The target is a ClpX-type zinc-binding (ZB) domain-containing protein from Clostridia; the sequence used may be a single domain of it.

Target sequence: MPHCKKCGRPLEPIEIALTKKLINRASTEYMCLTCLSDFFKVSEQLLLDKAEEFRKQGCGLFTSFPQ

The site considered spans helices and adjoining loops, with both hydrophobic and polar side chains. The binder is a 120-residue nanobody, numbered sequentially rather than by an antibody scheme, with three binding loops, CDR1 to CDR3.

Starting design: QVQLVESGGGLVQAGGSLRLSCAASGSTSRLYSMGWYRQAPGKQREVVATSIINLLTNYADSVKGRFTISRDNDKNTVDLQMNNLKPEDTADYYCRAEEFRGIFTSEEYWGQGTQVTVSS

In silico complex, binder last:
Amino acid sequence: MPHCKKCGRPLEPIEIALTKKLINRASTEYMCLTCLSDFFKVSEQLLLDKAEEFRKQGCGLFTSFPQ
Amino acid sequence: QVQLVESGGGLVQAGGSLRLSCAASGSTSRLYSMGWYRQAPGKQREVVATSIINLLTNYADSVKGRFTISRDNDKNTVDLQMNNLKPEDTADYYCRAEEFRGIFTSEEYWGQGTQVTVSS
């Protein structure tokens, strides 16, 4: 079970995908949605909305998540 | 080290337009975020628009539909096109950039600001 590098909580697949998409596709370290929100200084909802946009655009990182 | 220089501020009548530009120089290869903040007299500094890695664009609700941020990574510039300006847009406008320092840490840089005054 991967955990957030910053706060240590367990990660959902969308959080791993967002880290890979927004920071580094090859990363083996990830942040949770809250820590990504703090890092980029955007709302969690904006990140979730963007993940859905990436999924609709066909990005393979996001193709298997429940909405 | 990164230096940010803003330009394009000035006095404009309500309904008018201005284009702000910010140029980054120095060690710019790790910049991932560039954007604009503003501070009106007696108010706290607030985000106006940010462009993050050219994938995320965020706007304050008060400027959506009127302001457009655009970024040129080849020139290391970020511009803010401000249309349909209103007196409440009057503020000092600051360019901000963020640089990756580690996988999940960053350093921020600020310009000195450019004044925008919108008269009624």

All structures and binding effects described here are computed, not measured. Each trial changes the incumbent, the best design so far, and is compared with it. The starting design has no reliably modelled position on the target, so its contacts are unknown.

## Trial 1: position 32

The change is methionine in place of Tyr32 in CDR1. It is predicted to be neutral, and the incumbent stays. Trading the aromatic ring for a flexible chain leaves the binding geometry unresolved.

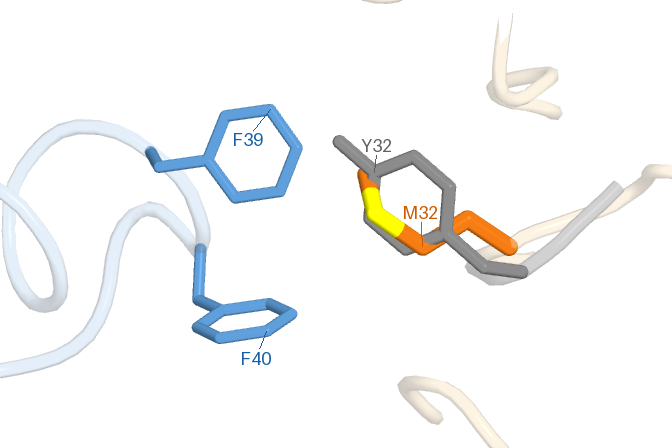
Methionine in place of Tyr32, with target Phe39 and Phe40; close-ups show the old side chain in gray, the new in orange and target residues in blue. Each close-up shows one of several predicted models, with close polar atoms joined by dashes; the text counts only contacts that most of the models share.

## Trial 2: positions 32, 55 and 104

The binder receives phenylalanine in place of both Tyr32 and Leu55 (CDR2), and tryptophan in place of Phe104 (CDR3). The variant ranks about level and is not kept. These aromatic changes together yield no dependable model of the complex.

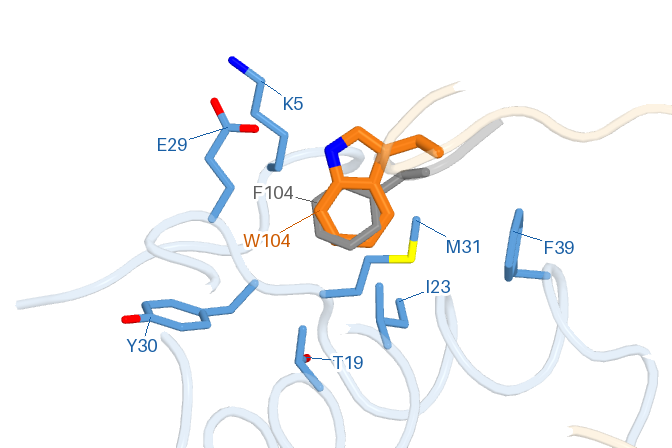
Tryptophan in place of Phe104, with target residues including Ile23, Tyr30 and Met31.

## Trial 3: position 104

Glutamine goes in place of Phe104. The variant ranks lower and is dropped. Its placement remains uncertain, but a polar amide may be a poor substitute for a large hydrophobic ring.

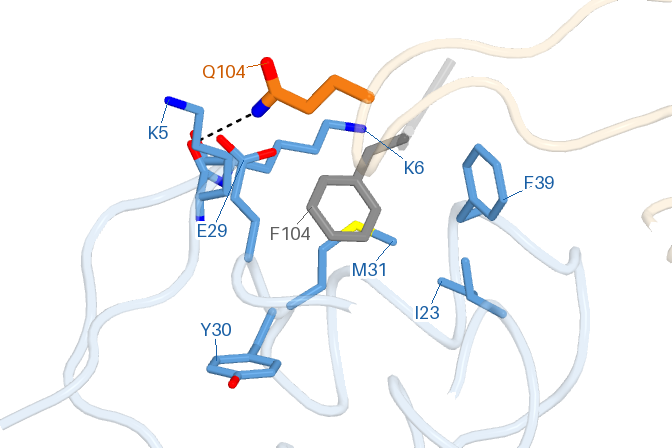
Glutamine in place of Phe104, with target residues including Lys5, Tyr30 and Met31.

## Trial 4: position 104

This trial puts leucine in place of Phe104. The change is predicted to be deleterious and is discarded. No contacts can be assigned, though the result suggests that hydrophobicity alone is insufficient here and that size or shape also matters.

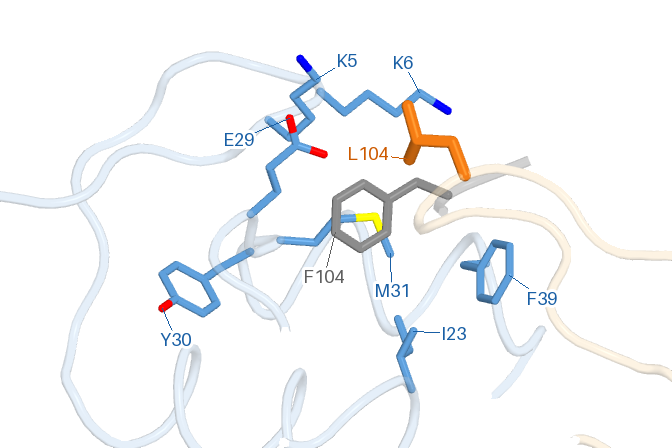
Leucine in place of Phe104, with target residues including Ile23, Tyr30 and Met31.

## Trial 5: positions 52, 56, 58 and 100

CDR2 takes tryptophan in place of Ile52, arginine in place of Leu56 and valine in place of Asn58, while CDR3 takes threonine in place of Phe100. The result is a poorer predicted binder, and the incumbent stands. With no reliable structure, the loss cannot be traced to one change.

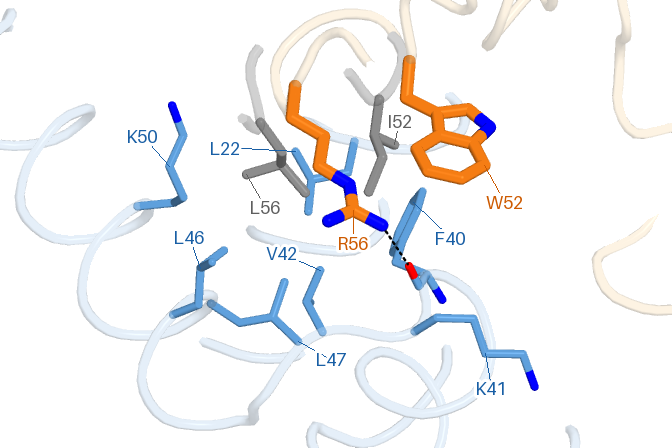
Arginine in place of Leu56 and tryptophan in place of Ile52, with target residues including Phe40, Val42 and Leu46.

## Trial 6: position 106

The change is valine in place of Ser106 in CDR3. It is predicted to impair binding and is not retained. The complex is still ill-defined, so no contact explains the cost of this branched side chain.

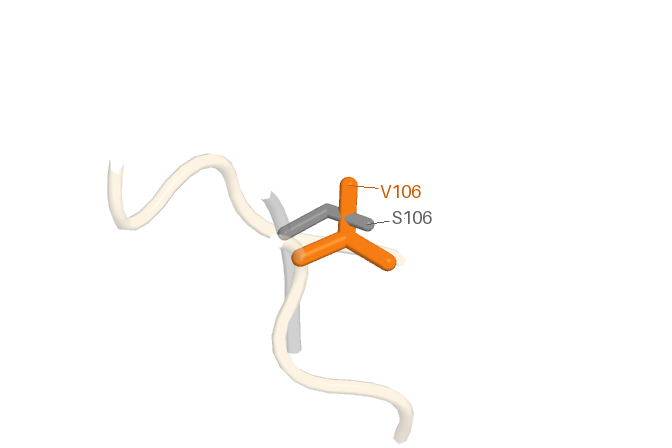
Valine in place of Ser106, with the old binder superposed on the new pose and no target residue near enough to draw.

## Trial 7: position 58

Aspartate goes in place of Asn58. The ranking is essentially unchanged, as is the incumbent. Adding a negative charge at nearly constant size does not settle the binder onto the target.

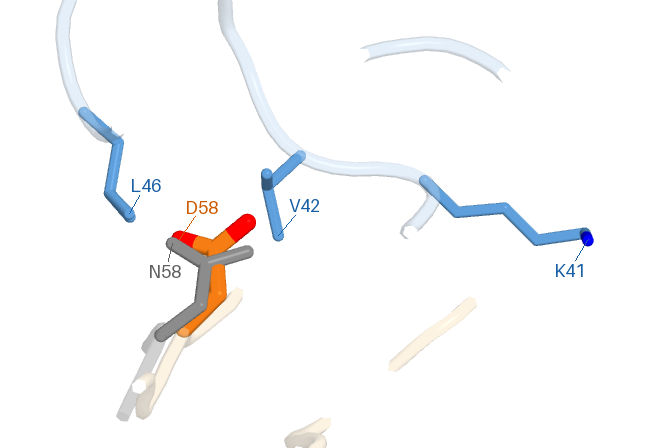
Aspartate in place of Asn58, with target Lys41, Val42 and Leu46.

## Trial 8: position 103

CDR3 receives glutamate in place of Ile103. The variant ranks higher and becomes the incumbent. The complex can now be modelled with confidence, and Glu103 hydrogen-bonds to Asn24 and Ser27 in a target loop. Its carboxylate accepts hydrogen bonds that isoleucine cannot, which probably fixes the binder's orientation.

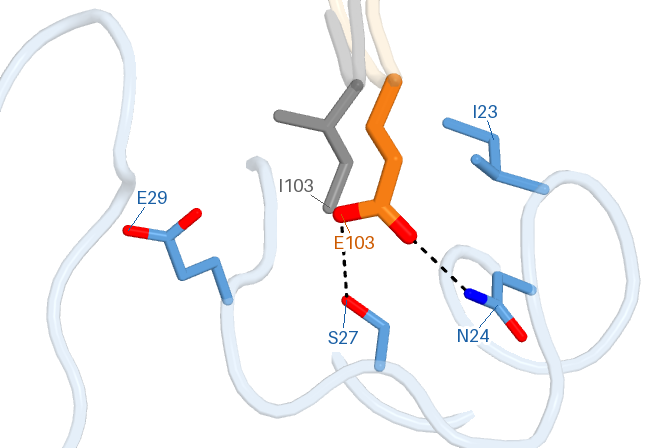
Glutamate in place of Ile103, with target Ile23, Asn24, Ser27 and Glu29.

## Trial 9: positions 58, 96, 104 and 106

The changes are leucine in place of Asn58, methionine in place of Arg96, lysine in place of Phe104 and asparagine in place of Ser106. In the incumbent, Asn58 rests on target Val42 and Leu46, Arg96 lies against the similarly charged target Lys41, and Ser106 touches target Phe39. Phe104 contacts target Lys5, Thr19, Ile23, Glu29, Tyr30 and Met31.

The variant ranks far lower and is rejected. The defined binding geometry is lost. Placing a charge in the largely hydrophobic surroundings of position 104 is a plausible cause, but it is not isolated.

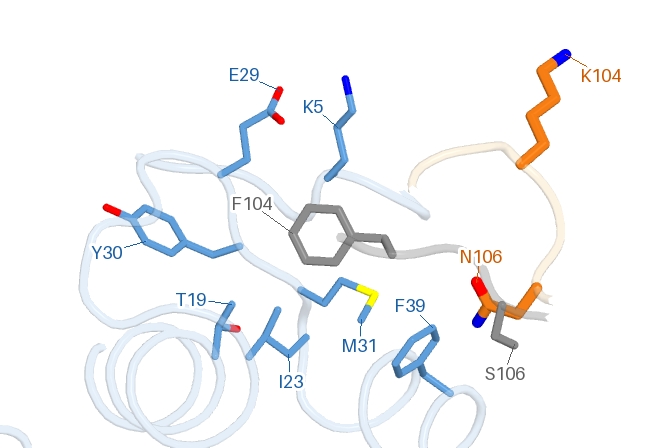
Lysine in place of Phe104 and asparagine in place of Ser106, superposed on the earlier pose, with target residues including Tyr30, Met31 and Phe39.

## Trial 10: position 53

This trial puts leucine in place of Ile53, a CDR2 residue resting on target Leu22. The change is predicted to be neutral and is not kept. Leucine makes the same contact, so this helical surface appears to accept either isomer.

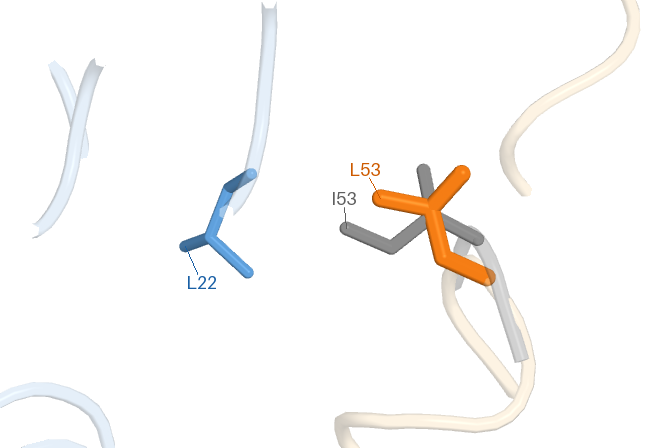
Leucine in place of Ile53, with target Leu22.

## Trial 11: position 32

Histidine goes in place of Tyr32, which lies against target Phe39 and Phe40. The modelled interaction gets stronger, and the variant becomes the incumbent. His32 keeps both contacts, and binder Leu55 gains one with target Lys21. The smaller ring may let the loops sit more closely, although the contacts do not clearly explain the gain.

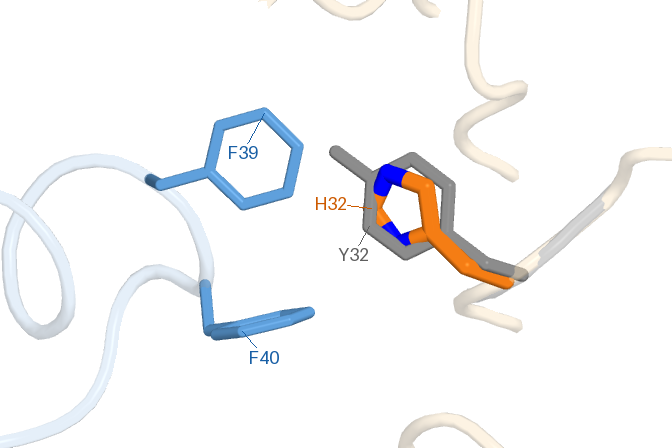
Histidine in place of Tyr32, with target Phe39 and Phe40.

## Trial 12: positions 32, 55, 99 and 105

The binder takes tyrosine in place of His32, arginine in place of Glu99, and glycine in place of both Leu55 and Thr105. His32 touches target Phe39 and Phe40, while Leu55 meets target Lys21 and Phe54 and hydrogen-bonds through the backbone to target Lys50. Thr105 only grazes target Lys6 and Phe39, and Glu99 has no stable partner.

The set is predicted to be deleterious and is dropped. Tyr32 retains both contacts, Arg99 finds none, and Gly105 grazes only Phe39. Gly55 keeps the hydrogen bond but loses the packing. Binder Asn54 picks up target Lys21 and Phe54, while binder Leu56 and Glu103 lose target Leu22 and Ile23, respectively. Reduced packing and the reversal at position 32 may both contribute.

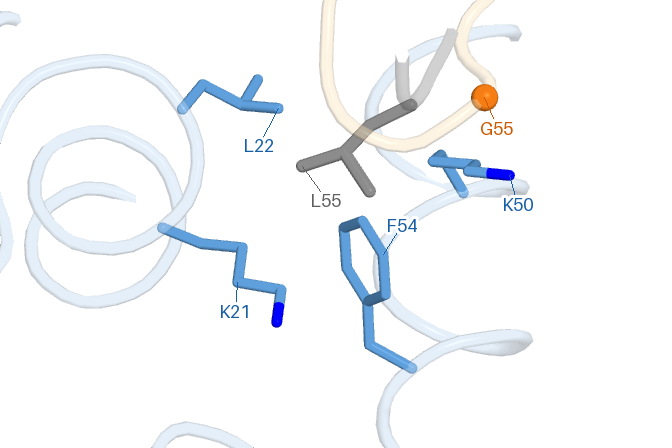
Glycine in place of Leu55, with target Lys21, Leu22, Lys50 and Phe54.

## Trial 13: positions 96, 104 and 106

The changes are glutamate in place of Arg96, isoleucine in place of Phe104 and alanine in place of Ser106. Arg96 sits near target Lys41, Phe104 covers the patch around target Tyr30 and Met31, and Ser106 touches target Phe39.

The variant is a far poorer predicted binder and is discarded. It has no reliable placement, even though glutamate could in principle attract Lys41. Isoleucine, like leucine, may fit position 104 badly, but the other changes could be responsible.

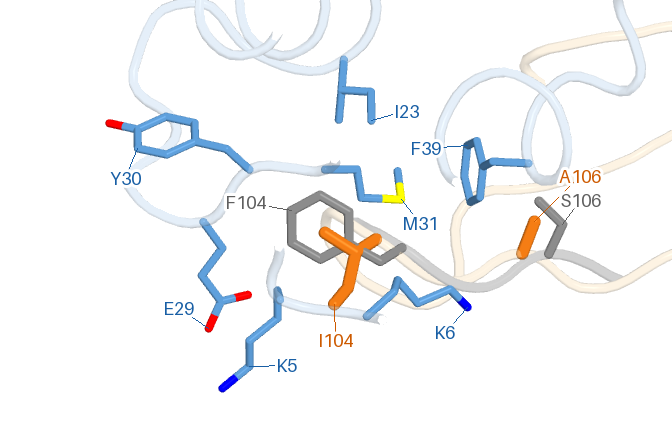
Isoleucine in place of Phe104 and alanine in place of Ser106, with target residues including Tyr30, Met31 and Phe39.

## Trial 14: positions 52, 55, 105 and 106

This trial puts aspartate in place of Ile52, lysine in place of Leu55, asparagine in place of Thr105 and tyrosine in place of Ser106. On the target, Ile52 contacts Phe40, Leu55 contacts Lys21, Lys50 and Phe54, Thr105 brushes Lys6 and Phe39, and Ser106 meets Phe39.

Together the changes are predicted to impair binding severely, and the incumbent stays. The modelled geometry again becomes unreliable. Two charges replace hydrophobic side chains that faced aromatic rings, and tyrosine may crowd Phe39; any of these could be costly.

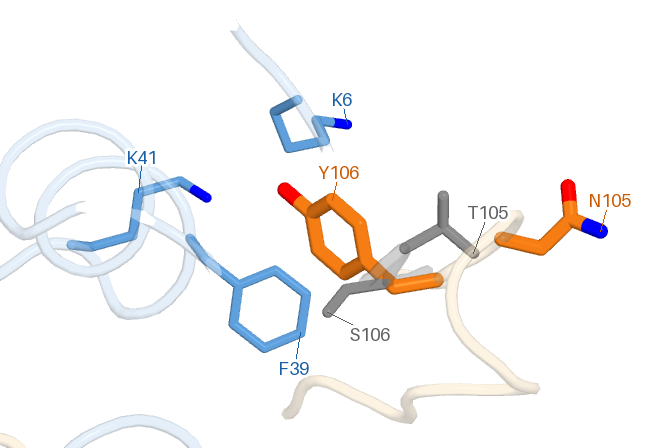
Tyrosine in place of Ser106 and asparagine in place of Thr105, superposed on the earlier pose, with target Lys6, Phe39 and Lys41.

## Trial 15: position 53

Leucine in place of Ile53, which touches target Leu22, is now tested with His32 present. The variant ranks about the same and is not kept. Leu53 additionally reaches target Phe40, but binder Leu55 loses target Lys21, and the two effects may cancel.

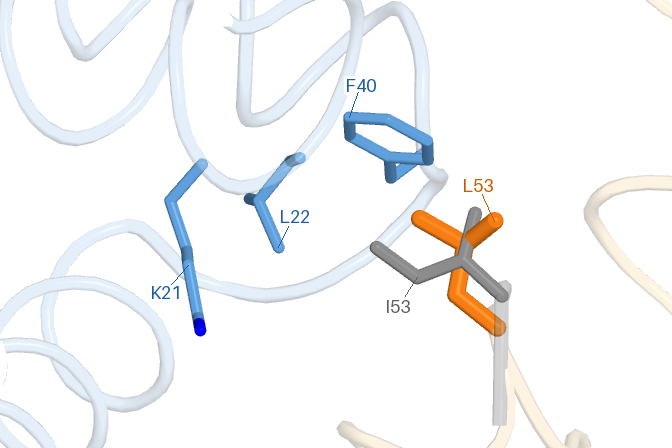
Leucine in place of Ile53, with target Lys21, Leu22 and Phe40.

## Trial 16: positions 53, 56 and 104

The changes are leucine in place of Ile53, phenylalanine in place of Leu56 and methionine in place of Phe104. On the target, Ile53 touches Leu22, Leu56 touches Leu22, Leu46 and Lys50, and Phe104 fills the patch around Tyr30.

The combination is predicted to improve binding and becomes the incumbent. Leu53 contacts target Leu22 and Phe40, and Phe56 spreads over target Val42, Leu46, Leu47 and Lys50. Met104 lies on target Glu29, Tyr30 and Met31 and forms a backbone hydrogen bond with target Lys6. Binder Ile52 gains target Val42 and binder Phe100 gains target Phe40, while Leu55 loses its Lys21 contact and Lys50 bond, and Asn58 loses Val42.

Since Leu53 alone is neutral, the benefit probably involves the larger ring at 56, the flexible, unbranched chain at 104, or both.

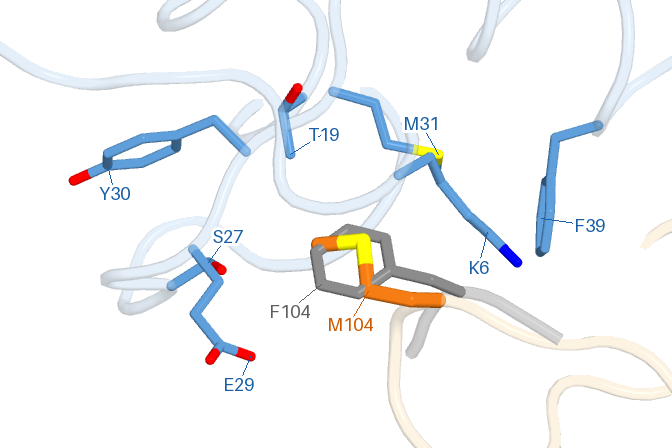
Methionine in place of Phe104, with target residues including Lys6, Glu29, Tyr30 and Met31.

## Trial 17: positions 30, 52, 99 and 108

The binder takes glycine in place of Arg30 (CDR1), valine in place of Ile52, glutamine in place of Glu99 and alanine in place of Glu108 (CDR3). Only Ile52 has steady contacts, with target Phe40 and Val42.

The variant ranks higher and becomes the incumbent. Val52 keeps both contacts, and the other new residues make no lasting ones. Binder His32 gains contact with target Phe39, and Leu55 recovers its backbone bond to target Lys50. Altered charge or loop shape may help, but the contacts do not identify which change matters.

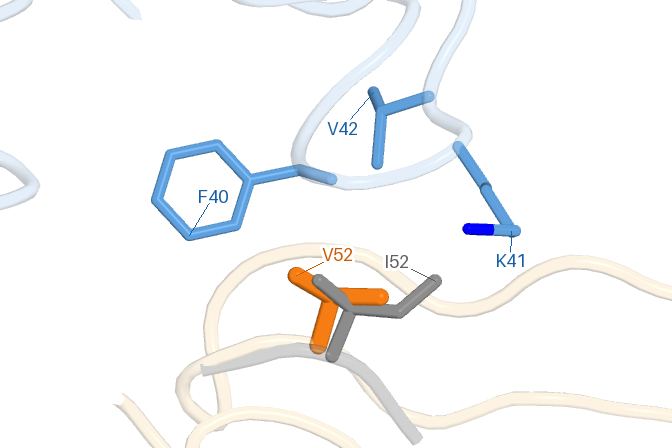
Valine in place of Ile52, with target Phe40, Lys41 and Val42.

## The overall best design

The design from trial 17 ranks far higher than the start and has a confidently modelled interface. It carries the changes to Gly30, His32, Val52, Leu53, Phe56, Gln99, Glu103, Met104 and Ala108.

Final design: QVQLVESGGGLVQAGGSLRLSCAASGSTSGLHSMGWYRQAPGKQREVVATSVLNLFTNYADSVKGRFTISRDNDKNTVDLQMNNLKPEDTADYYCRAEQFRGEMTSEAYWGQGTQVTVSS

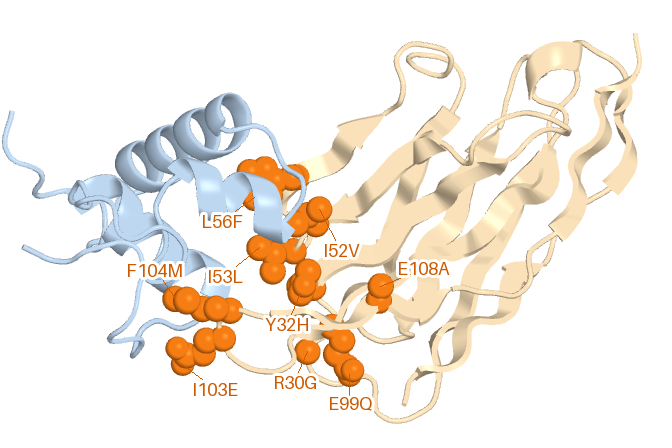
The whole final complex, with the target in pale blue, the binder in pale orange and side chains that differ from the start as orange spheres.

## What the target wants

The predictions favor a broad hydrophobic interface with a polar anchor. Glutamate at binder position 103 supplies that anchor by hydrogen-bonding to target Asn24 and Ser27, and histidine is preferred to tyrosine at 32, against target Phe39 and Phe40. These are the two gains isolated by single changes.

In the best model, binder Val52, Leu53 and Phe100 surround target Phe40, Leu55 rests on target Phe54, and Phe56 covers target Val42, Leu46, Leu47 and Lys50, so these positions appear to call for hydrophobic side chains. Position 104 accommodates phenylalanine or methionine against target Tyr30 and Met31. Binder Glu98, never varied, forms a salt bridge with target Lys41.

The predictions disfavor glutamine or leucine at 104 and replacement of Ser106, since every variant that alters this serine ranks lower. Charges at 52, 55, 56 or 104 and the removal of Arg96, despite its like-charged neighbor, also accompany poorer predicted binding, although only in combination with other changes.